Interviewer: A phenylalanine near the end of the target's chain sits between several binder side chains. The target is a nucleotidyltransferase domain-containing protein from Vibrio parahaemolyticus, possibly just one domain, and the binder is a nanobody, numbered sequentially.

Target: MEMEKLNLDHLPLQKALVESAYNAFVNEENVIAAVLLGSLSSGKGDRVSDADVVVFTKNNFHKNAEPCFAQSEANREIFYRLEGDHNEMAHFKKYIFNDLTSAEIHCLDLSEPFKLSKPFIILFDKDEFIN

Starting nanobody: QVQLQESGGGSVQAGGSLRLSCVASGSGSRLLAVDWYRQAPGKQRELVAGITRRGRIEYGDFVKGRFTISRDNAKNTVYLQMDSLKPEDTAVYYCAALFRDADLIFRWYWGHGTQVTVSS

What surrounds that phenylalanine?

Designer: It is the target's F129, in a loop beside the acidic D127 and E128. The nanobody's CDR2 faces those acids, while CDR3 runs along the target's F114 to L116 strand. All structures and outcomes here are computed, from comparisons of predicted interfaces, and none is measured. Each trial modifies the best design so far, the reference.

Interviewer: The first trial combines R54L and I105V. In CDR2, R54 lies against the target's D127 and forms a salt bridge with E128. In CDR3, I105 touches the target's K115.

Designer: The pair is predicted to strengthen binding and becomes the reference. L54 still covers both acids, and V105 still meets K115. That salt bridge seems dispensable, though neither substitution can be credited alone.

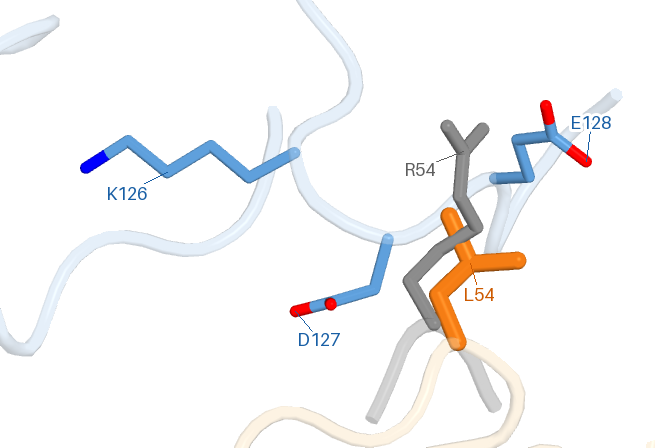
Binder R54L beside target K126, D127 and E128, with the old side chain gray, the new one orange and target residues blue. These views use one predicted model apiece and draw its polar contacts as dashes; some don't hold up in repeat predictions, and the text doesn't count them.

Interviewer: Next are R53S, E58L and W108Y. R53 pairs with the target's E128. The binder's E58, in CDR2, bonds to target K58 and N59 but sits near the like-charged E29. W108, in CDR3, touches target S111 and hydrogen-bonds to L110's backbone.

Designer: Predicted affinity is higher, so all three carry forward. S53 only grazes D127, L58 rests against E29, and Y108 against L110 and S111. The binder's D35 now pairs with target K58, and its R100 reaches the backbone of N131. Relieving repulsion while keeping a partner for that lysine may help.

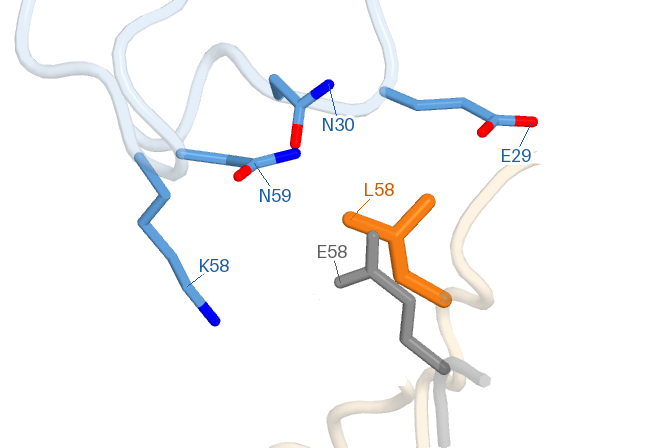
Binder E58L with target E29, N30, K58 and N59.

Interviewer: What about L104I, F106M and R107K, all in CDR3? L104 touches target L116 and F120, F106 touches L110, F129 and I130, and R107 touches P113. L104 and F106 also pair their backbones with the target's strand.

Designer: This variant is predicted to bind more weakly and is set aside. Most contacts persist, although M106 trades I130 for the target's F56. A flexible methionine may fill this hydrophobic spot less well than a ring, but the other substitutions could contribute.

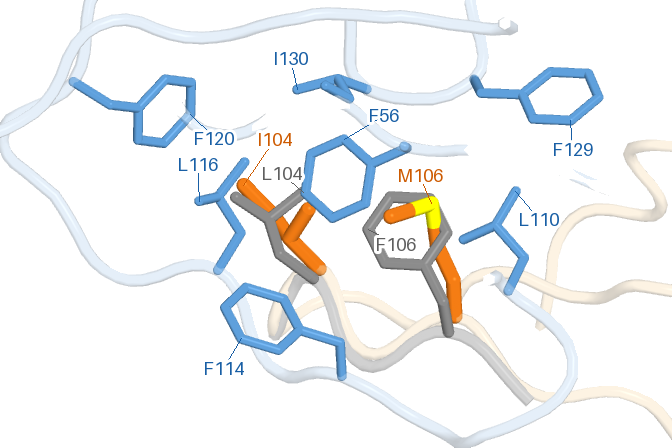
Binder F106M and L104I with target F56, L110, F114, L116, F120, F129 and I130.

Interviewer: And L58G alone, at the leucine resting on the target's E29?

Designer: Predicted affinity falls sharply, and no reliable binding arrangement emerges, so leucine stays. Glycine removes the side chain and frees the backbone, either of which could unsettle CDR2.

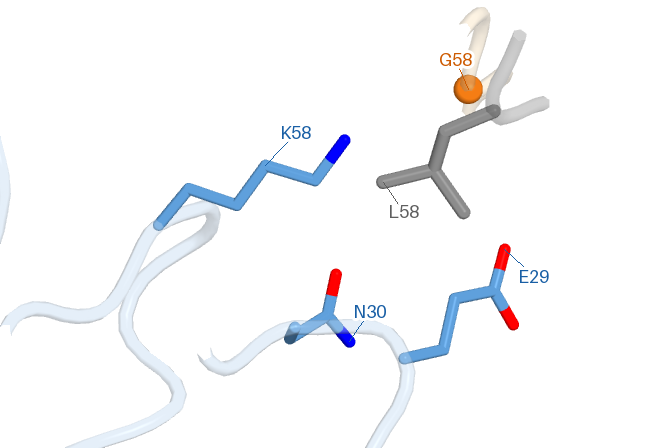
Binder L58G with target E29, N30 and K58.

Interviewer: Then come R30K and R56L. The binder's R30, in CDR1, pairs with target E128 and bonds to N131's backbone. R56, in CDR2, forms a salt bridge with D127.

Designer: Together they are predicted to impair binding severely, and both are dropped. The model cannot place the nanobody with confidence. Leucine cannot pair with an acid, and lysine offers fewer hydrogen bonds than arginine, so either could be responsible.

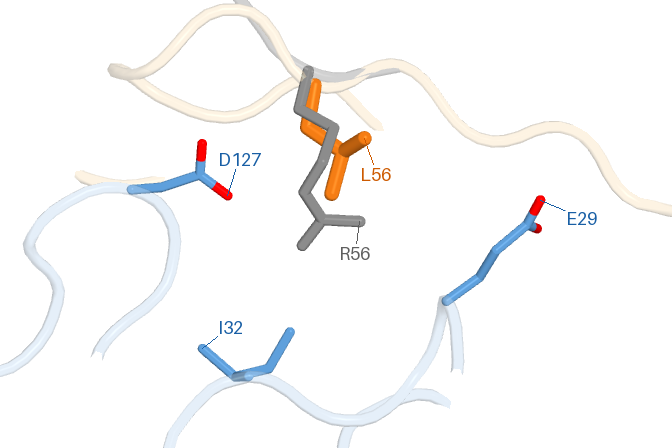
Binder R56L, overlaid on the earlier pose, with target E29, I32 and D127.

Interviewer: How about T52S, R56Y and D103G? T52, in CDR2, hydrogen-bonds to target D127 and touches F129. R56 has its salt bridge to D127, and CDR3's D103 only brushes target K115 and L116.

Designer: Predicted binding is far weaker, with no dependable pose, and the reference stands. Serine lacks threonine's methyl group, tyrosine lacks arginine's charge, and glycine may loosen CDR3. I suspect a poorer hold on D127, but nothing isolates that.

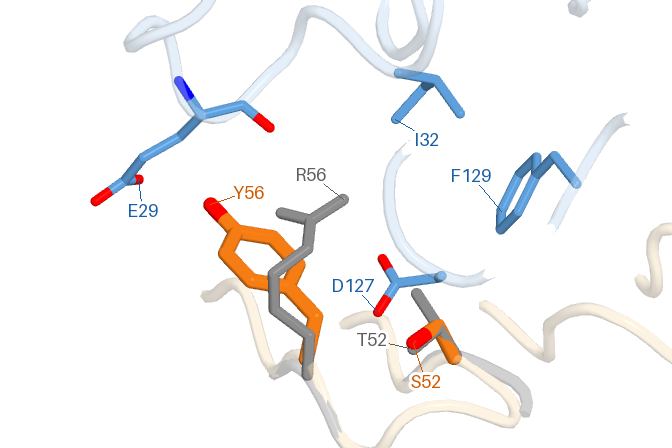
Binder R56Y and T52S, overlaid on the earlier pose, with target E29, I32, D127 and F129.

Interviewer: Consider L32M, R100F and F106L. The binder's L32, in CDR1, and F106 both touch target F129. R100, in CDR3, hydrogen-bonds to the target backbone from F129 to N131.

Designer: These are predicted to weaken binding greatly and are discarded. The placement becomes uncertain. Phenylalanine's side chain cannot donate hydrogen bonds, and the packing around F129 changes simultaneously, so there are several plausible causes.

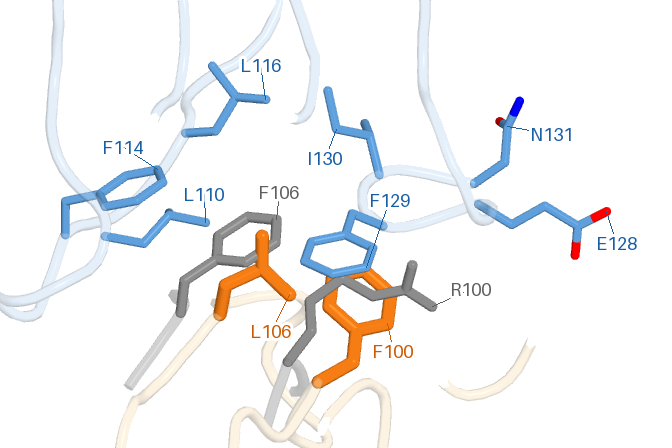
Binder F106L and R100F, overlaid on the earlier pose, with target L110, F114, L116 and E128 through N131.

Interviewer: What does Y108Q do? That tyrosine lies against the target's L110 and S111.

Designer: The design is predicted to bind much more tightly and becomes the reference. Q108 touches only S111, and the binder's R100 loses its bond to N131, so the contacts don't explain the gain. Perhaps a slimmer polar side chain fits this spot more easily than a ring.

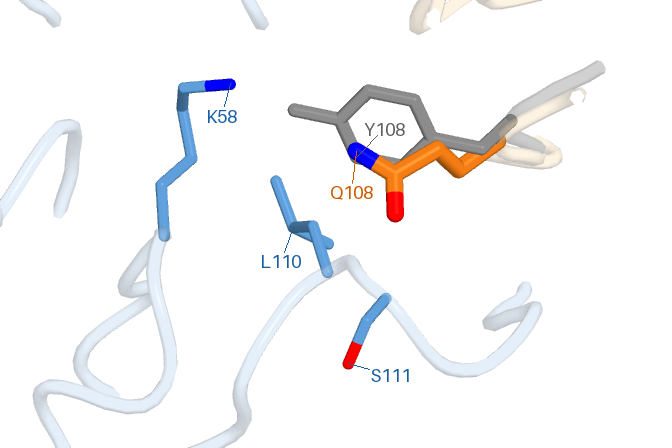
Binder Y108Q with target K58, L110 and S111.

Interviewer: Now S53R and L54T. S53 hardly reaches the target's D127, while L54 lies against D127 and E128.

Designer: They are predicted to improve binding, and both are kept. The restored R53 contacts both acids and forms a salt bridge with E128, which the binder's R30 gives up. T54 hydrogen-bonds to D127. A positive charge beside a small hydroxyl plausibly suits this acidic patch, though their shares are unknown.

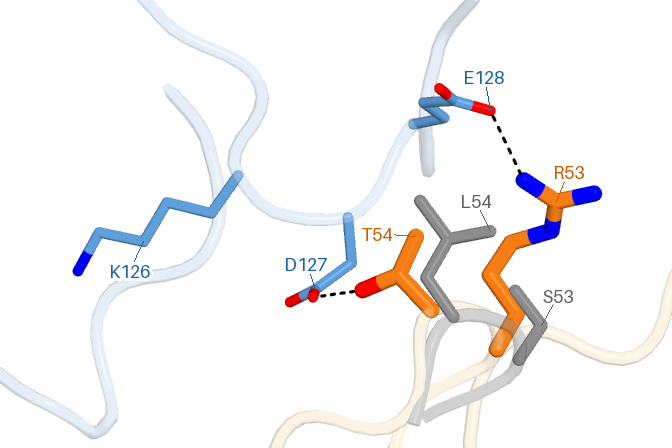
Binder L54T and S53R with target K126, D127 and E128.

Interviewer: Take R53G, R100Q and V105Y. R53 pairs with target E128, R100 bonds to the backbone of F129 and I130, and V105 touches K115.

Designer: Predicted affinity is much lower, so none survives. G53 makes no stable contact, and Q100 bonds only to F129. Y105 spreads across target P113 to K115, while the binder's R30 reaches F129's backbone and T54 meets E128. Those additions apparently cannot offset losing the arginines, although the tyrosine might itself be a burden.

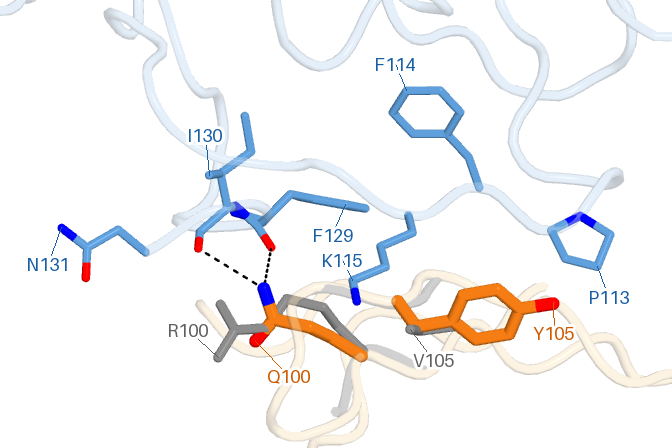
Binder R100Q and V105Y with target P113 through K115 and F129 through N131.

Interviewer: Another trial has R53K, L104R and F106D. R53 meets the target's acids, L104 touches its L116 and F120, and F106 its L110 and F129.

Designer: The combination is predicted to bind far more weakly, without a trustworthy pose, and is left behind. R53K preserves charge, whereas the other substitutions put charges against hydrophobic surface. The cost of shedding their water makes those the likelier causes.

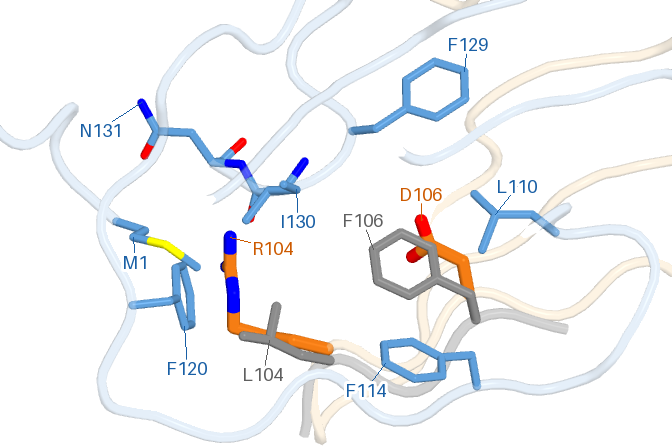
Binder L104R and F106D, overlaid on the earlier pose, with target M1, L110, F114, F120 and F129 through N131.

Interviewer: What of T52K, T54H and V105W? Both threonines hydrogen-bond to target D127, with T52 also touching F129, and V105 rests on K115.

Designer: A large drop in affinity is predicted, and the reference is unchanged. No convincing complex forms in the model. Every replacement is bulkier, so crowding may be involved, along with the loss of the hydroxyls around D127.

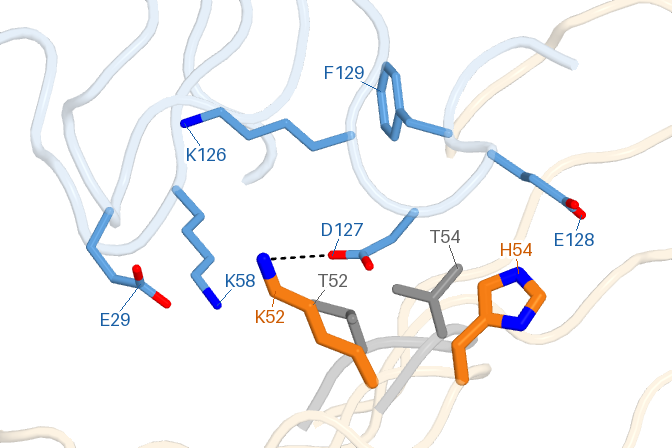
Binder T52K and T54H with target E29, K58 and K126 through F129.

Interviewer: And L32N by itself, where the binder's leucine lies against target F129?

Designer: It is predicted to impair binding greatly, so leucine remains. N32 hydrogen-bonds to F129's backbone, and T54 picks up E128. However, the binder's T52 loses its packing with F129, R53 with D127, and framework L47 with target N59. Hydrophobic contact with F129 probably seats the surrounding interface in a way the new hydrogen bond cannot.

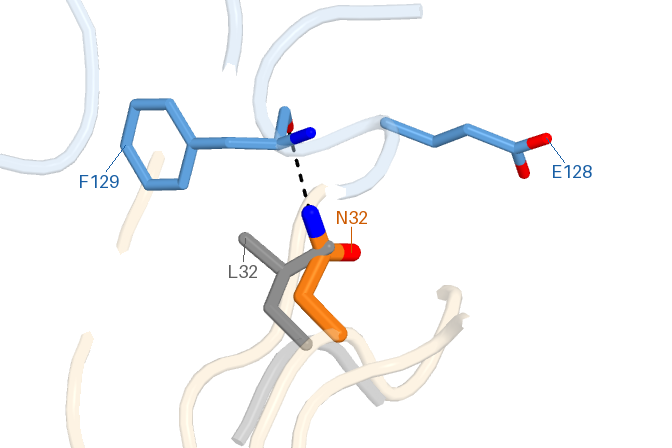
Binder L32N with target E128 and F129.

Interviewer: Next, A33R and Q108Y. In CDR1, A33 just skims target K58 and F129, and Q108 touches S111.

Designer: Predicted binding weakens substantially, the pose is unresolved, and neither is adopted. Tyrosine at 108 already compared poorly with glutamine, yet allowed a defined pose. That suggests R33 adds a problem, perhaps crowding F129 or repelling the target's K58.

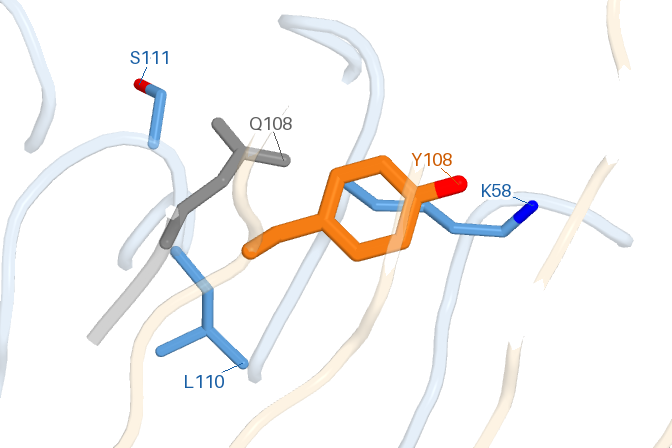
Binder Q108Y with target K58, L110 and S111.

Interviewer: What happens with L58N, at the leucine touching the target's E29?

Designer: Predicted affinity is essentially unchanged, and the reference keeps leucine. N58 still touches E29 and adds a hydrogen bond to target N30. Given the glycine result, this position seems to need a side chain, though not necessarily a hydrophobic one.

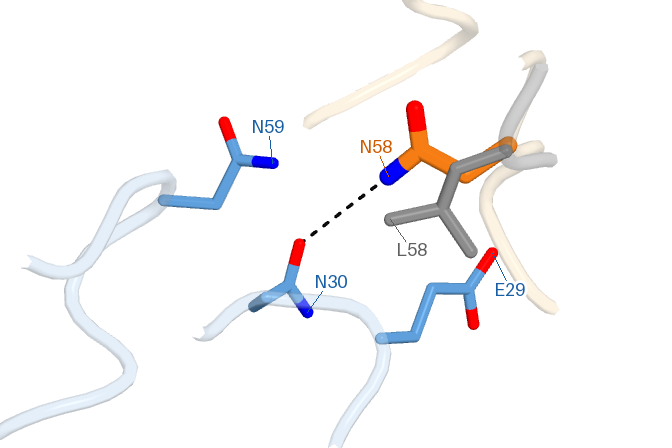
Binder L58N with target E29, N30 and N59.

Interviewer: And R100L with R107Q? R100 bonds to the backbone of target F129 and I130, and R107 lies against P113.

Designer: They are predicted to weaken binding markedly, leaving no credible pose, and are not retained. Leucine cannot supply those hydrogen bonds. Every variant replacing R100 fares badly, which suggests it matters, but each includes other substitutions.

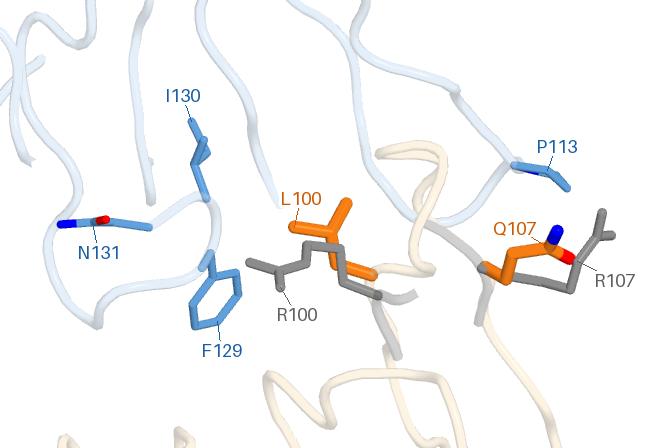
Binder R100L and R107Q, overlaid on the earlier pose, with target P113 and F129 through N131.

Interviewer: Which design comes out best overall?

Designer: The reference from the ninth trial, carrying R54T, E58L, I105V and W108Q relative to the start. It is predicted to bind much more tightly than the original, with a confidently modelled interface.

Its sequence: QVQLQESGGGSVQAGGSLRLSCVASGSGSRLLAVDWYRQAPGKQRELVAGITRTGRILYGDFVKGRFTISRDNAKNTVYLQMDSLKPEDTAVYYCAALFRDADLVFRQYWGHGTQVTVSS

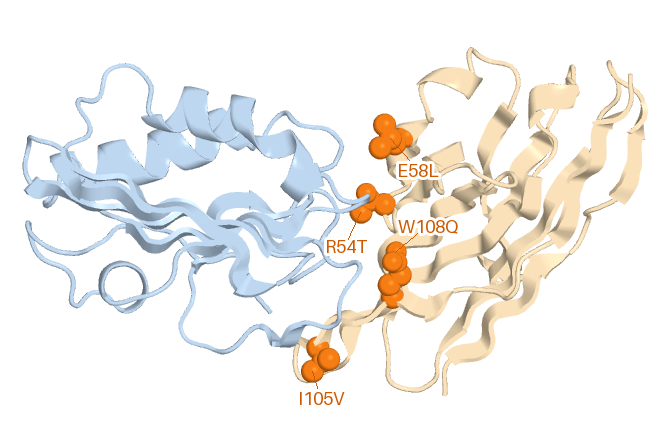
The final complex, with the target pale blue, the binder pale orange and side chains that differ from the start as orange spheres.

Interviewer: So what does this target want from a binder?

Designer: The predictions favor hydrophobic cover for its F129, supplied by the binder's L32, L98 and F106, with L104 and F106 pairing their backbones with the target's strand. Around the target's D127 and E128, they favor small hydroxyl-bearing residues at binder positions 52 and 54 and arginines at 53 and 56. The binder's R100 holds the target's backbone, and D35 pairs with its K58.

The clearest evidence, from single substitutions, supports leucine over asparagine at binder position 32, glutamine over tyrosine at 108, and leucine or asparagine over glycine at 58. Combined trials argue more tentatively against charges at 104 and 106, bulk at 33, 52, 54 and 105, and replacing R56 or R100. An added hydrogen bond alone does not ensure higher predicted affinity.